Minibinder variants against human Fc gamma receptor III-A

The target is an Ig-like C2-type domain of human low affinity immunoglobulin gamma Fc region receptor III-A.

Target sequence: PKAVVFLEPQWYRVLEKDSVTLKCQGAYSPEDNSTQWFHNESLISSQASSYFIDAATVDDSGEYRCQTNLSTLSDPVQLEVH

Starting binder sequence: SSEEEKQELLKERKADMEQLSDYFLREFGKSKSEREKAVKEMKREFSQYIYSVRGNPELREFAMKQRARLLAAANQ

Predicted complex (target, then binder):
Amino acid sequence: PKAVVFLEPQWYRVLEKDSVTLKCQGAYSPEDNSTQWFHNESLISSQASSYFIDAATVDDSGEYRCQTNLSTLSDPVQLEVH
Amino acid sequence: SSEEEKQELLKERKADMEQLSDYFLREFGKSKSEREKAVKEMKREFSQYIYSVRGNPELREFAMKQRARLLAAANQ
Repeated sequence: PKAVVFLEPQWYRVLEKDSVTLKCQGAYSPEDNSTQWFHNESLISSQASSYFIDAATVDDSGEYRCQTNLSTLSDPVQLEVH
Repeated sequence: SSEEEKQELLKERKADMEQLSDYFLREFGKSKSEREKAVKEMKREFSQYIYSVRGNPELREFAMKQRARLLAAANQ
């Protein structure tokens, strides 16, 4: 099954300095509960199931995807920072 | 321009908060059980909003005023 990315709050358009949490819904094994996060095709160093953007900047804009060891790569979720 | 887009987004967020406030005001007018659930949900929703926009004073202040309005209405 594919992993799924959720935005919290659900708005894809946010202002600079807003906080945004991305959550990855996917299948994990007991031995490996890490999450892979991608921003515009680049791997992000975080391995947590939630990726927190404390104060958004324009550089945070783009497409986010996640993957787990028992789930395939998610569809992209767009974030636009204004 | 980016400033125009920012101003439109500010208006849109305020309108979203007003729509959510109107929803809760209607829920507060229902049965005692539904009202109690609505008040609890309202507190959760607005706490999340206030936190997420804490870096934007105009939006934070607006959200706090909406929450104060709803809390006052809930006590009637």

All structures and outcomes here are computed rather than measured, so every statement about binding is a prediction from a modelled interface.

1. Q: The starting binder is the first template, the design that is mutated and used for comparison. Its V53 (helix 2) grazes target D18, while its loop residue N56 packs against target L15 and hydrogen-bonds to D18 and the E16 backbone. How does V53Y + N56M fare?
A: It ranks lower, and the template stays. No reliable pose emerges. Methionine cannot replace asparagine's hydrogen bonds, and tyrosine may crowd the site, but the two effects cannot be separated.

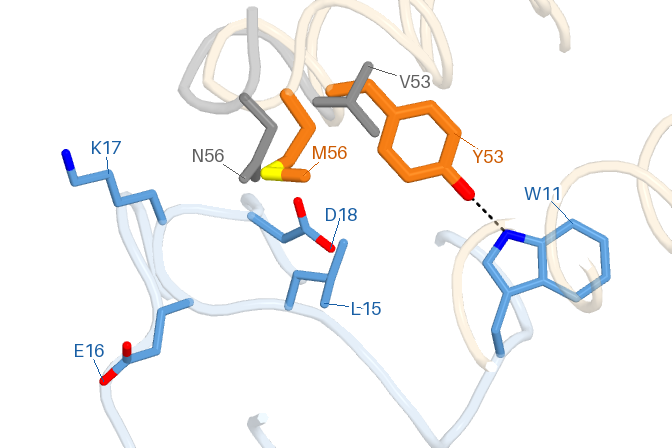
V53Y + N56M near target W11, L15, E16, K17 and D18, with old side chains gray, new ones orange and target residues blue. Only one of the repeated predictions is pictured each time, with dashes for its possible hydrogen bonds; the discussion ignores those that don't recur across predictions.

2. Q: Binder D16 (helix 1) lightly contacts target W11, as binder V53 does target D18. What follows from D16F + V53K?
A: Predicted binding is far weaker. The binder cannot be placed with confidence, so contacts do not show which mutation is responsible.

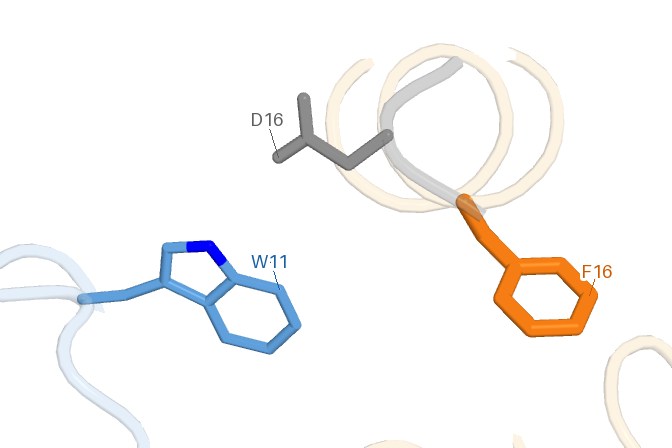
D16F beside target W11, with the variant overlaid on the template's pose.

3. Q: G55, in the binder's loop, only brushes target K17. What does G55A do?
A: It ranks far higher and becomes the template. A55 packs against target K17. Binder Q48 gains packing and a hydrogen bond with target E8, and binder Y49 a hydrogen bond to target Q10, though binder R54 and N56 lose some contacts. The added methyl probably suits the lysine's hydrocarbon stem and may stiffen the loop.

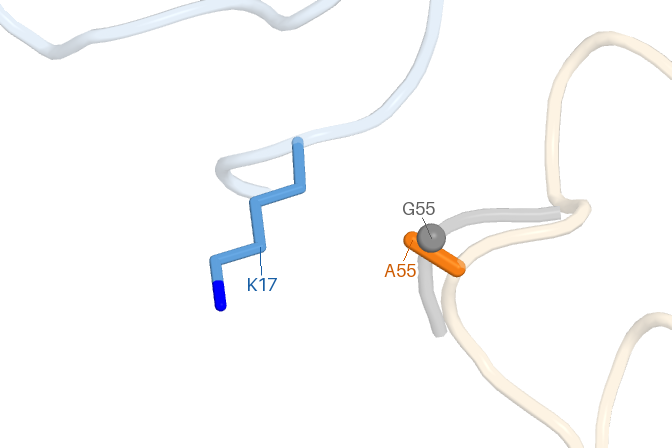
G55A beside target K17.

4. Q: In this template, binder Y51 (helix 2) rests against target S19 and hydrogen-bonds to target D54. Where does Y51I rank?
A: Far lower. I51 hardly reaches S19 and has no hydroxyl for D54. Binder Y49 also loses its bond to target Q10, although binder R54 regains one to S19. The site seems to need tyrosine's reach and polar tip.

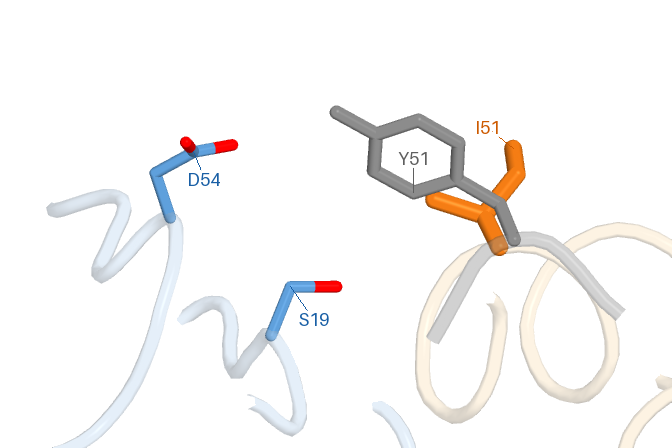
Y51I with target S19 and D54.

5. Q: Binder L20 (helix 1) has no lasting contact with the target. What is the effect of L20R?
A: The variant is expected to be a stronger binder and is carried forward. R20 merely grazes target Q10. Binder V53 now packs against target W11, while a few contacts disappear, including the salt bridge from binder K6 to target E16. These shifts do not clearly explain the gain; a polar residue may simply suit the interface's edge.

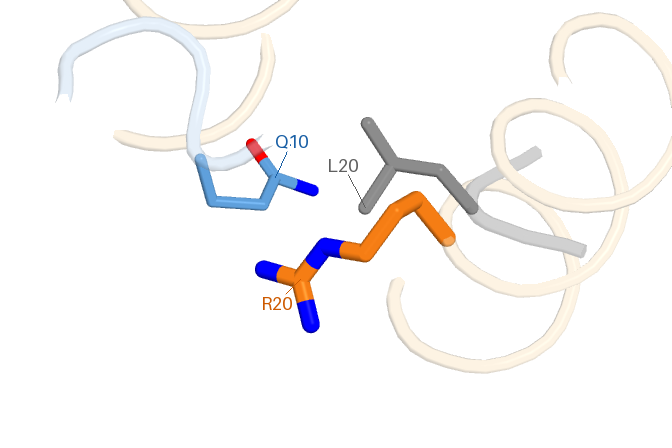
L20R near target Q10.

6. Q: With binder V53 lying against target W11, how does V53E compare?
A: It ranks far lower and yields no dependable pose. A carboxylate may be unwelcome near the target's W11 ring and acidic D18. The rounds that put tyrosine or lysine here also fit a preference for a small nonpolar residue, though each included a second mutation.

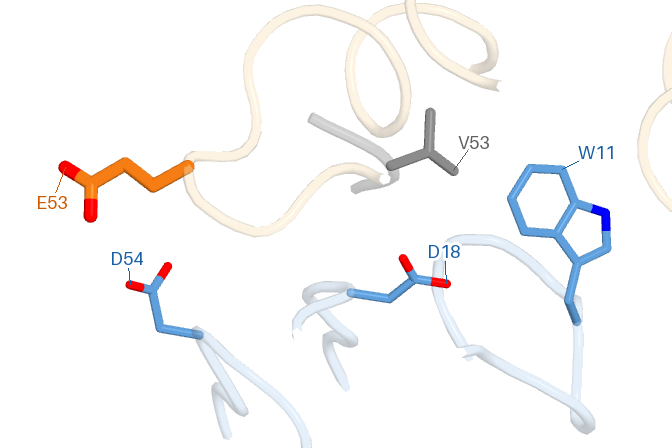
V53E overlaid on the template's pose, with target W11, D18 and D54.

7. Q: Binder M17 (helix 1) also packs against target W11. What happens with M17V?
A: A far weaker binder is expected. V17 keeps no steady target contact. Among other shifts, binder V53 leaves W11 as binder D16 meets it, and hydrogen bonds from binder Y49 and S52 are lost. Valine is probably too short to reach the ring.

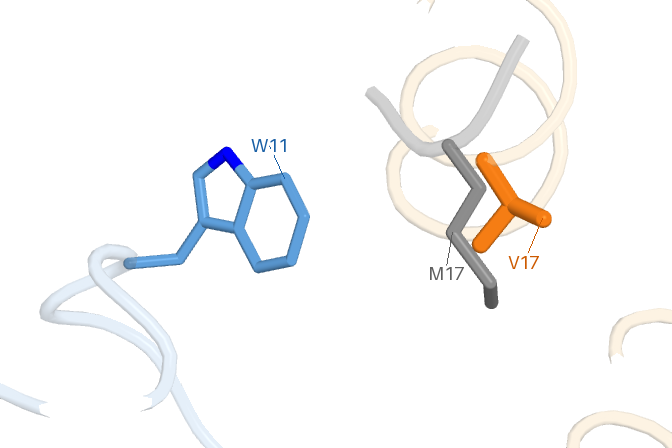
M17V beside target W11.

8. Q: Binder Y49 (helix 2) sits against target P9 and W11 and hydrogen-bonds to target Q10. How does Y49I do?
A: Predicted binding is weaker. I49 still packs against P9 and W11 but cannot make the bond to Q10, which suggests that the tyrosine contributes more than nonpolar contact.

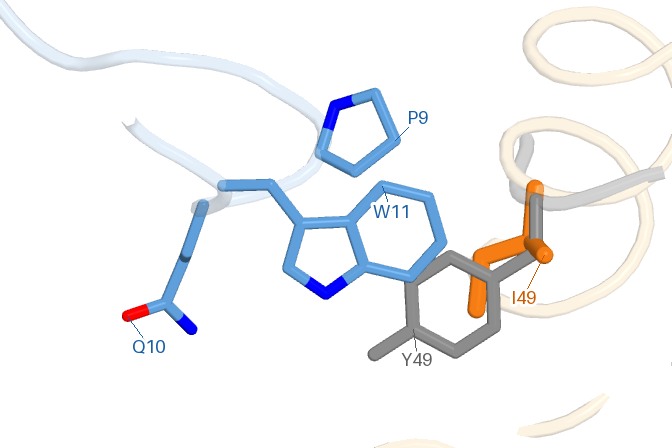
Y49I with target P9, Q10 and W11.

9. Q: Target W11 is touched lightly by binder D16 and more fully by binder M17. What comes of D16Y + M17L?
A: The pair ranks far lower. Y16 packs against W11, but L17 scarcely meets it, and hydrogen bonds to target Q10 and the S19 backbone are lost. Poorer packing at position 17 is a plausible cause, although this round isolates neither mutation.

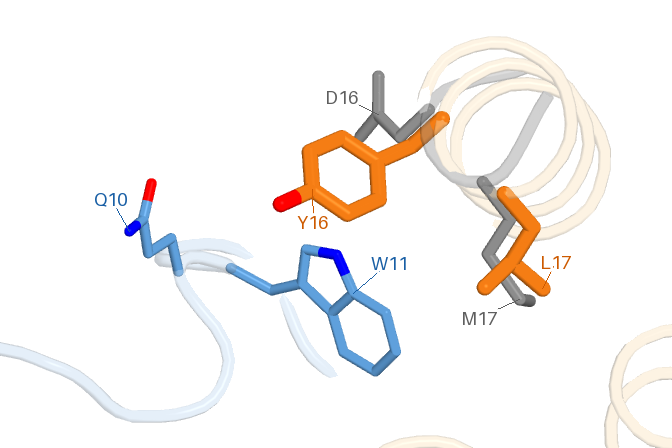
D16Y + M17L near target Q10 and W11.

10. Q: Binder R13 (helix 1) lies against target W11 and hydrogen-bonds to the backbone of the target's own R13. How does R13Y fare?
A: It ranks lower. Y13 keeps the W11 packing but bonds instead to target D18 and the L15 backbone, while binder S52 alters its bonding to target S19. The new bonds apparently do not replace arginine's original backbone bond or its charge.

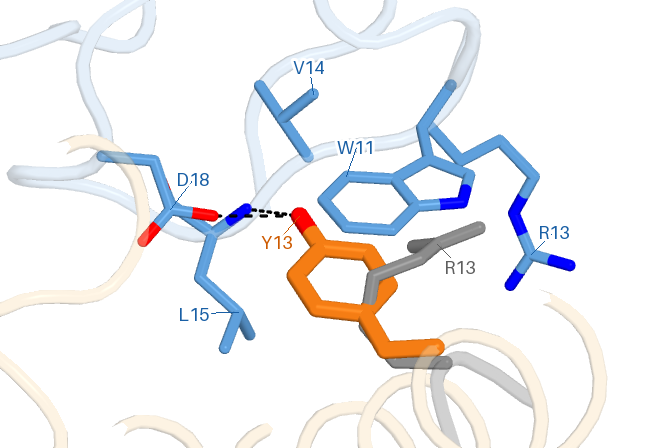
Binder R13Y among target W11, R13, V14, L15 and D18.

11. Q: Binder L10 (helix 1) skims target L15, and binder Q48 (helix 2) hydrogen-bonds to target E8. What does L10I + Q48K do?
A: Predicted binding is stronger, and both mutations enter the template. I10 still only skims L15. K48 forms a salt bridge with E8 despite the like charge of target K23 nearby, and binder D16 packs against target W11 again. The salt bridge is a plausible contributor, but neither mutation is tested alone.

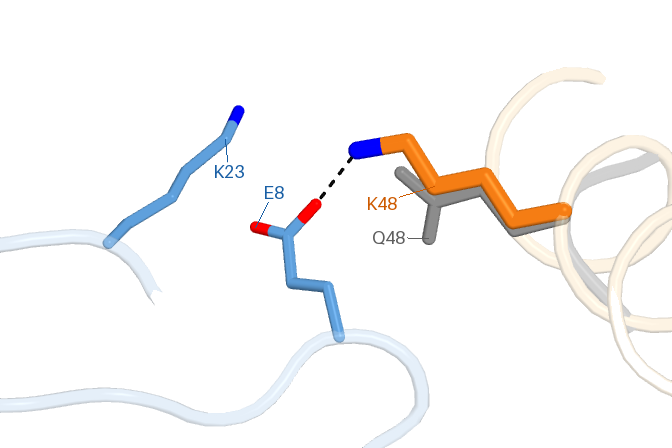
Q48K with target E8 and K23.

12. Q: Binder K48 pairs with target E8 close to target K23, and binder L59 (helix 3) just reaches target L15. Where does K48R + L59F rank?
A: Far lower. Yet R48 keeps the salt bridge and packs against E8, F59 packs against L15, and binder R13 and D16 gain polar contacts, with D16 giving up its packing on target W11. The contacts do not explain this result.

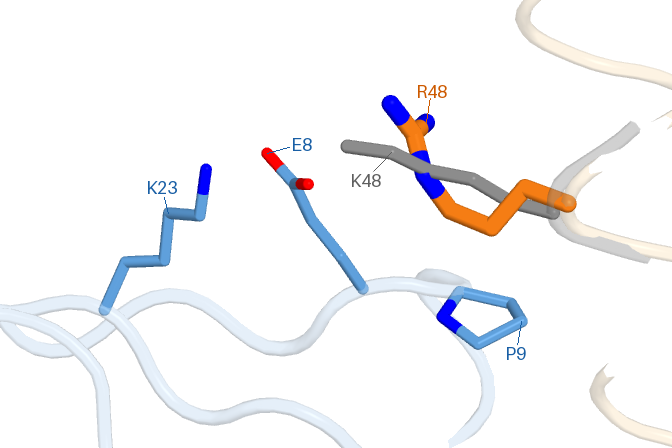
K48R with target E8, P9 and K23.

13. Q: Binder R13 still contacts target W11 and the backbone of target R13. What is the outcome of R13W?
A: The variant is expected to be a far weaker binder. W13 keeps both contacts and adds packing against target V14 and D18. However, binder L9 comes away from target V14 and L15, and binder S52 loses a bond to the target S19 backbone. As with tyrosine, a rigid ring may disturb neighbors that flexible arginine accommodates.

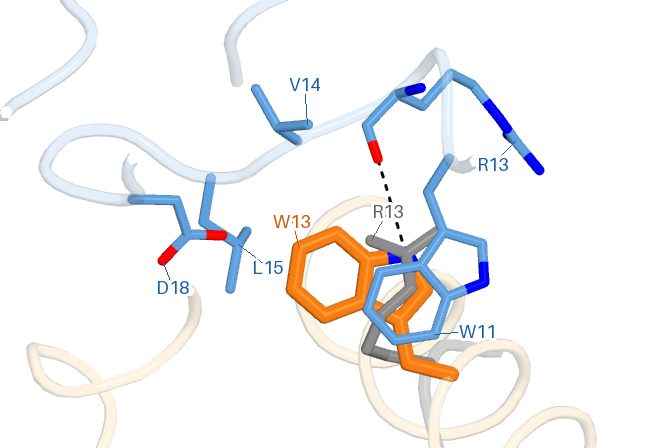
Binder R13W among target W11, R13, V14, L15 and D18.

14. Q: Binder M17 rests against target W11. How does M17Q compare with the template?
A: Its predicted binding is far weaker. Q17 makes no lasting target contact, binder Y49 loses its bond to target Q10, and binder Y51 parts from target F52. Glutamine is about as long as methionine, so its polarity is the likely problem.

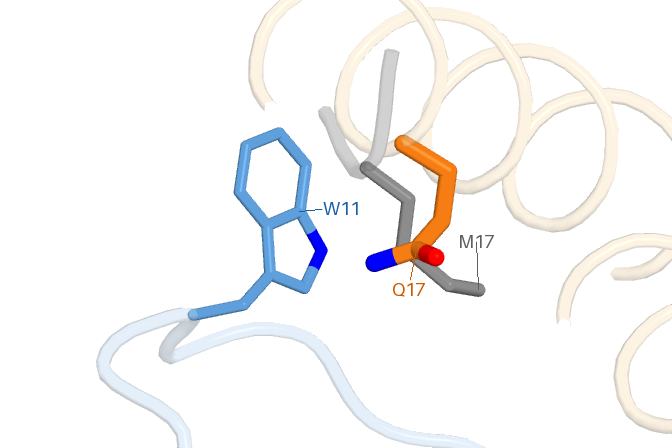
M17Q beside target W11.

15. Q: What does M17I do at the same contact with target W11?
A: It ranks about the same, and the template keeps methionine. I17 packs against W11, unlike valine, leucine or glutamine in earlier rounds. What seems to matter is a nonpolar side chain shaped to reach the ring.

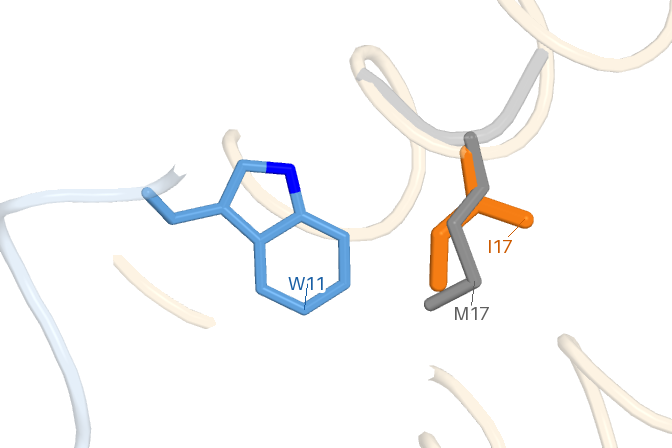
M17I beside target W11.

16. Q: Binder Y49 packs against target P9 and W11 and bonds to target Q10. What follows from Y49A?
A: It ranks lower. A49 retains only the W11 contact. Binder D16 and M17 both stop packing against W11, with D16 hydrogen-bonding to it instead. Tyrosine may therefore support the surrounding cluster as well as make its own contacts.

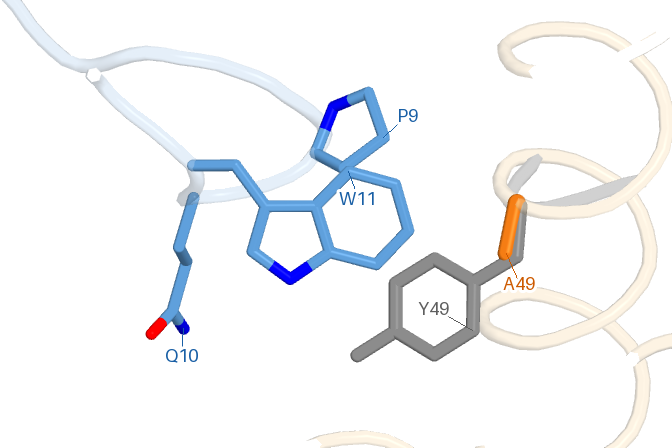
Y49A with target P9, Q10 and W11.

17. Q: Binder S52 (helix 2) lies against target P9 and hydrogen-bonds to the target S19 backbone through both its backbone and its side chain. Binder R13 contacts target W11 and the target R13 backbone. How does R13N + S52G fare?
A: Predicted binding is far weaker, and no trustworthy pose results. Asparagine lacks arginine's reach, while glycine removes a hydroxyl and may loosen the helix. Either or both could be responsible.

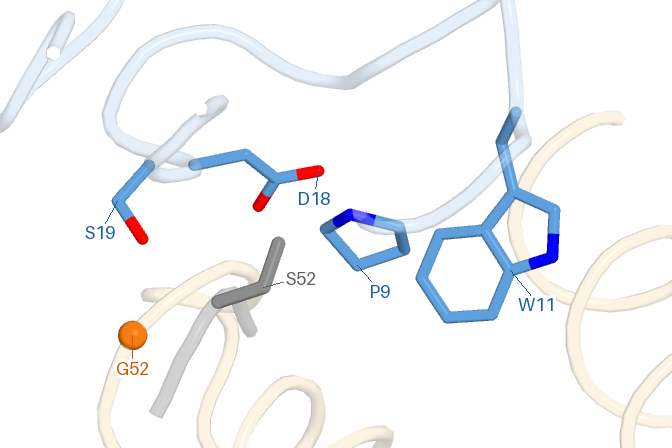
S52G overlaid on the template's pose, with target P9, W11, D18 and S19.

18. Q: Binder Y49 contacts target P9, Q10 and W11, as in round 8. What does Y49I do now that the template carries L10I + Q48K?
A: It ranks far lower. I49 again packs against P9 and W11 without bonding to Q10. This time binder M17 also loses its W11 packing, which may account for the larger drop despite new contacts from binder D16 and K48.

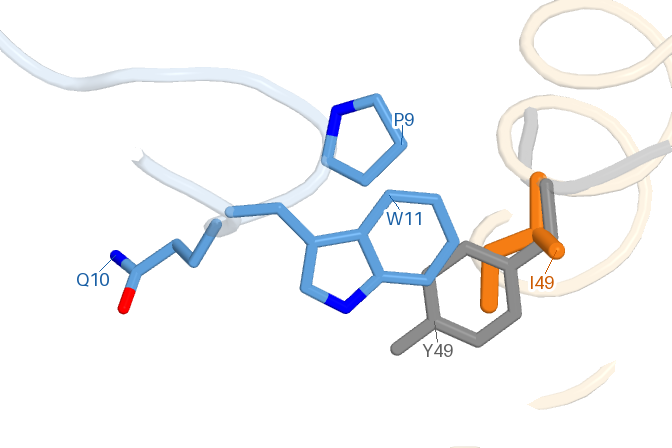
Y49I beside target P9, Q10 and W11.

The best design is the template from round 11, which carries L10I + L20R + Q48K + G55A. It ranks far higher than the start, and its interface is modelled with confidence.

Final binder sequence: SSEEEKQELIKERKADMEQRSDYFLREFGKSKSEREKAVKEMKREFSKYIYSVRANPELREFAMKQRARLLAAANQ

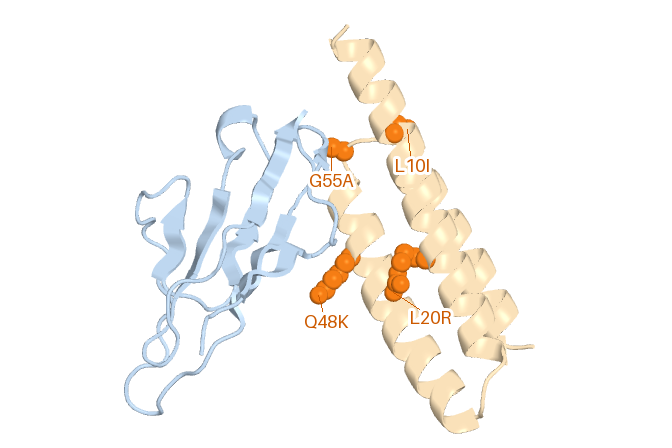
The whole final complex, with the target pale blue, the binder pale orange and side chains that differ from the start as orange spheres.

The predictions favor a binder that surrounds target W11. That means arginine at binder position 13, which also bonds to the target backbone, methionine or isoleucine at 17, and tyrosine at 49 to span target P9, Q10 and W11. Nearby, they favor binder Y51 to reach target S19, F52 and D54, and alanine over glycine at 55, against target K17. Arginine is preferred to leucine at binder position 20. Valine at 53, serine at 52 and lysine at 48, opposite target E8, are also favored, though mostly on evidence from paired mutations.

Other binder contacts are present in the model but untested: K6 and L9 pack around target L15, and E12, R44 and R54 form salt bridges with target R13, E8 and D54, respectively.

In the binder, the predictions argue against aromatic rings at 13, short or polar side chains at 17, glutamate at 53, and aliphatic replacements for Y49 or Y51. Extra contacts alone are a poor guide, since several variants add them and still rank lower.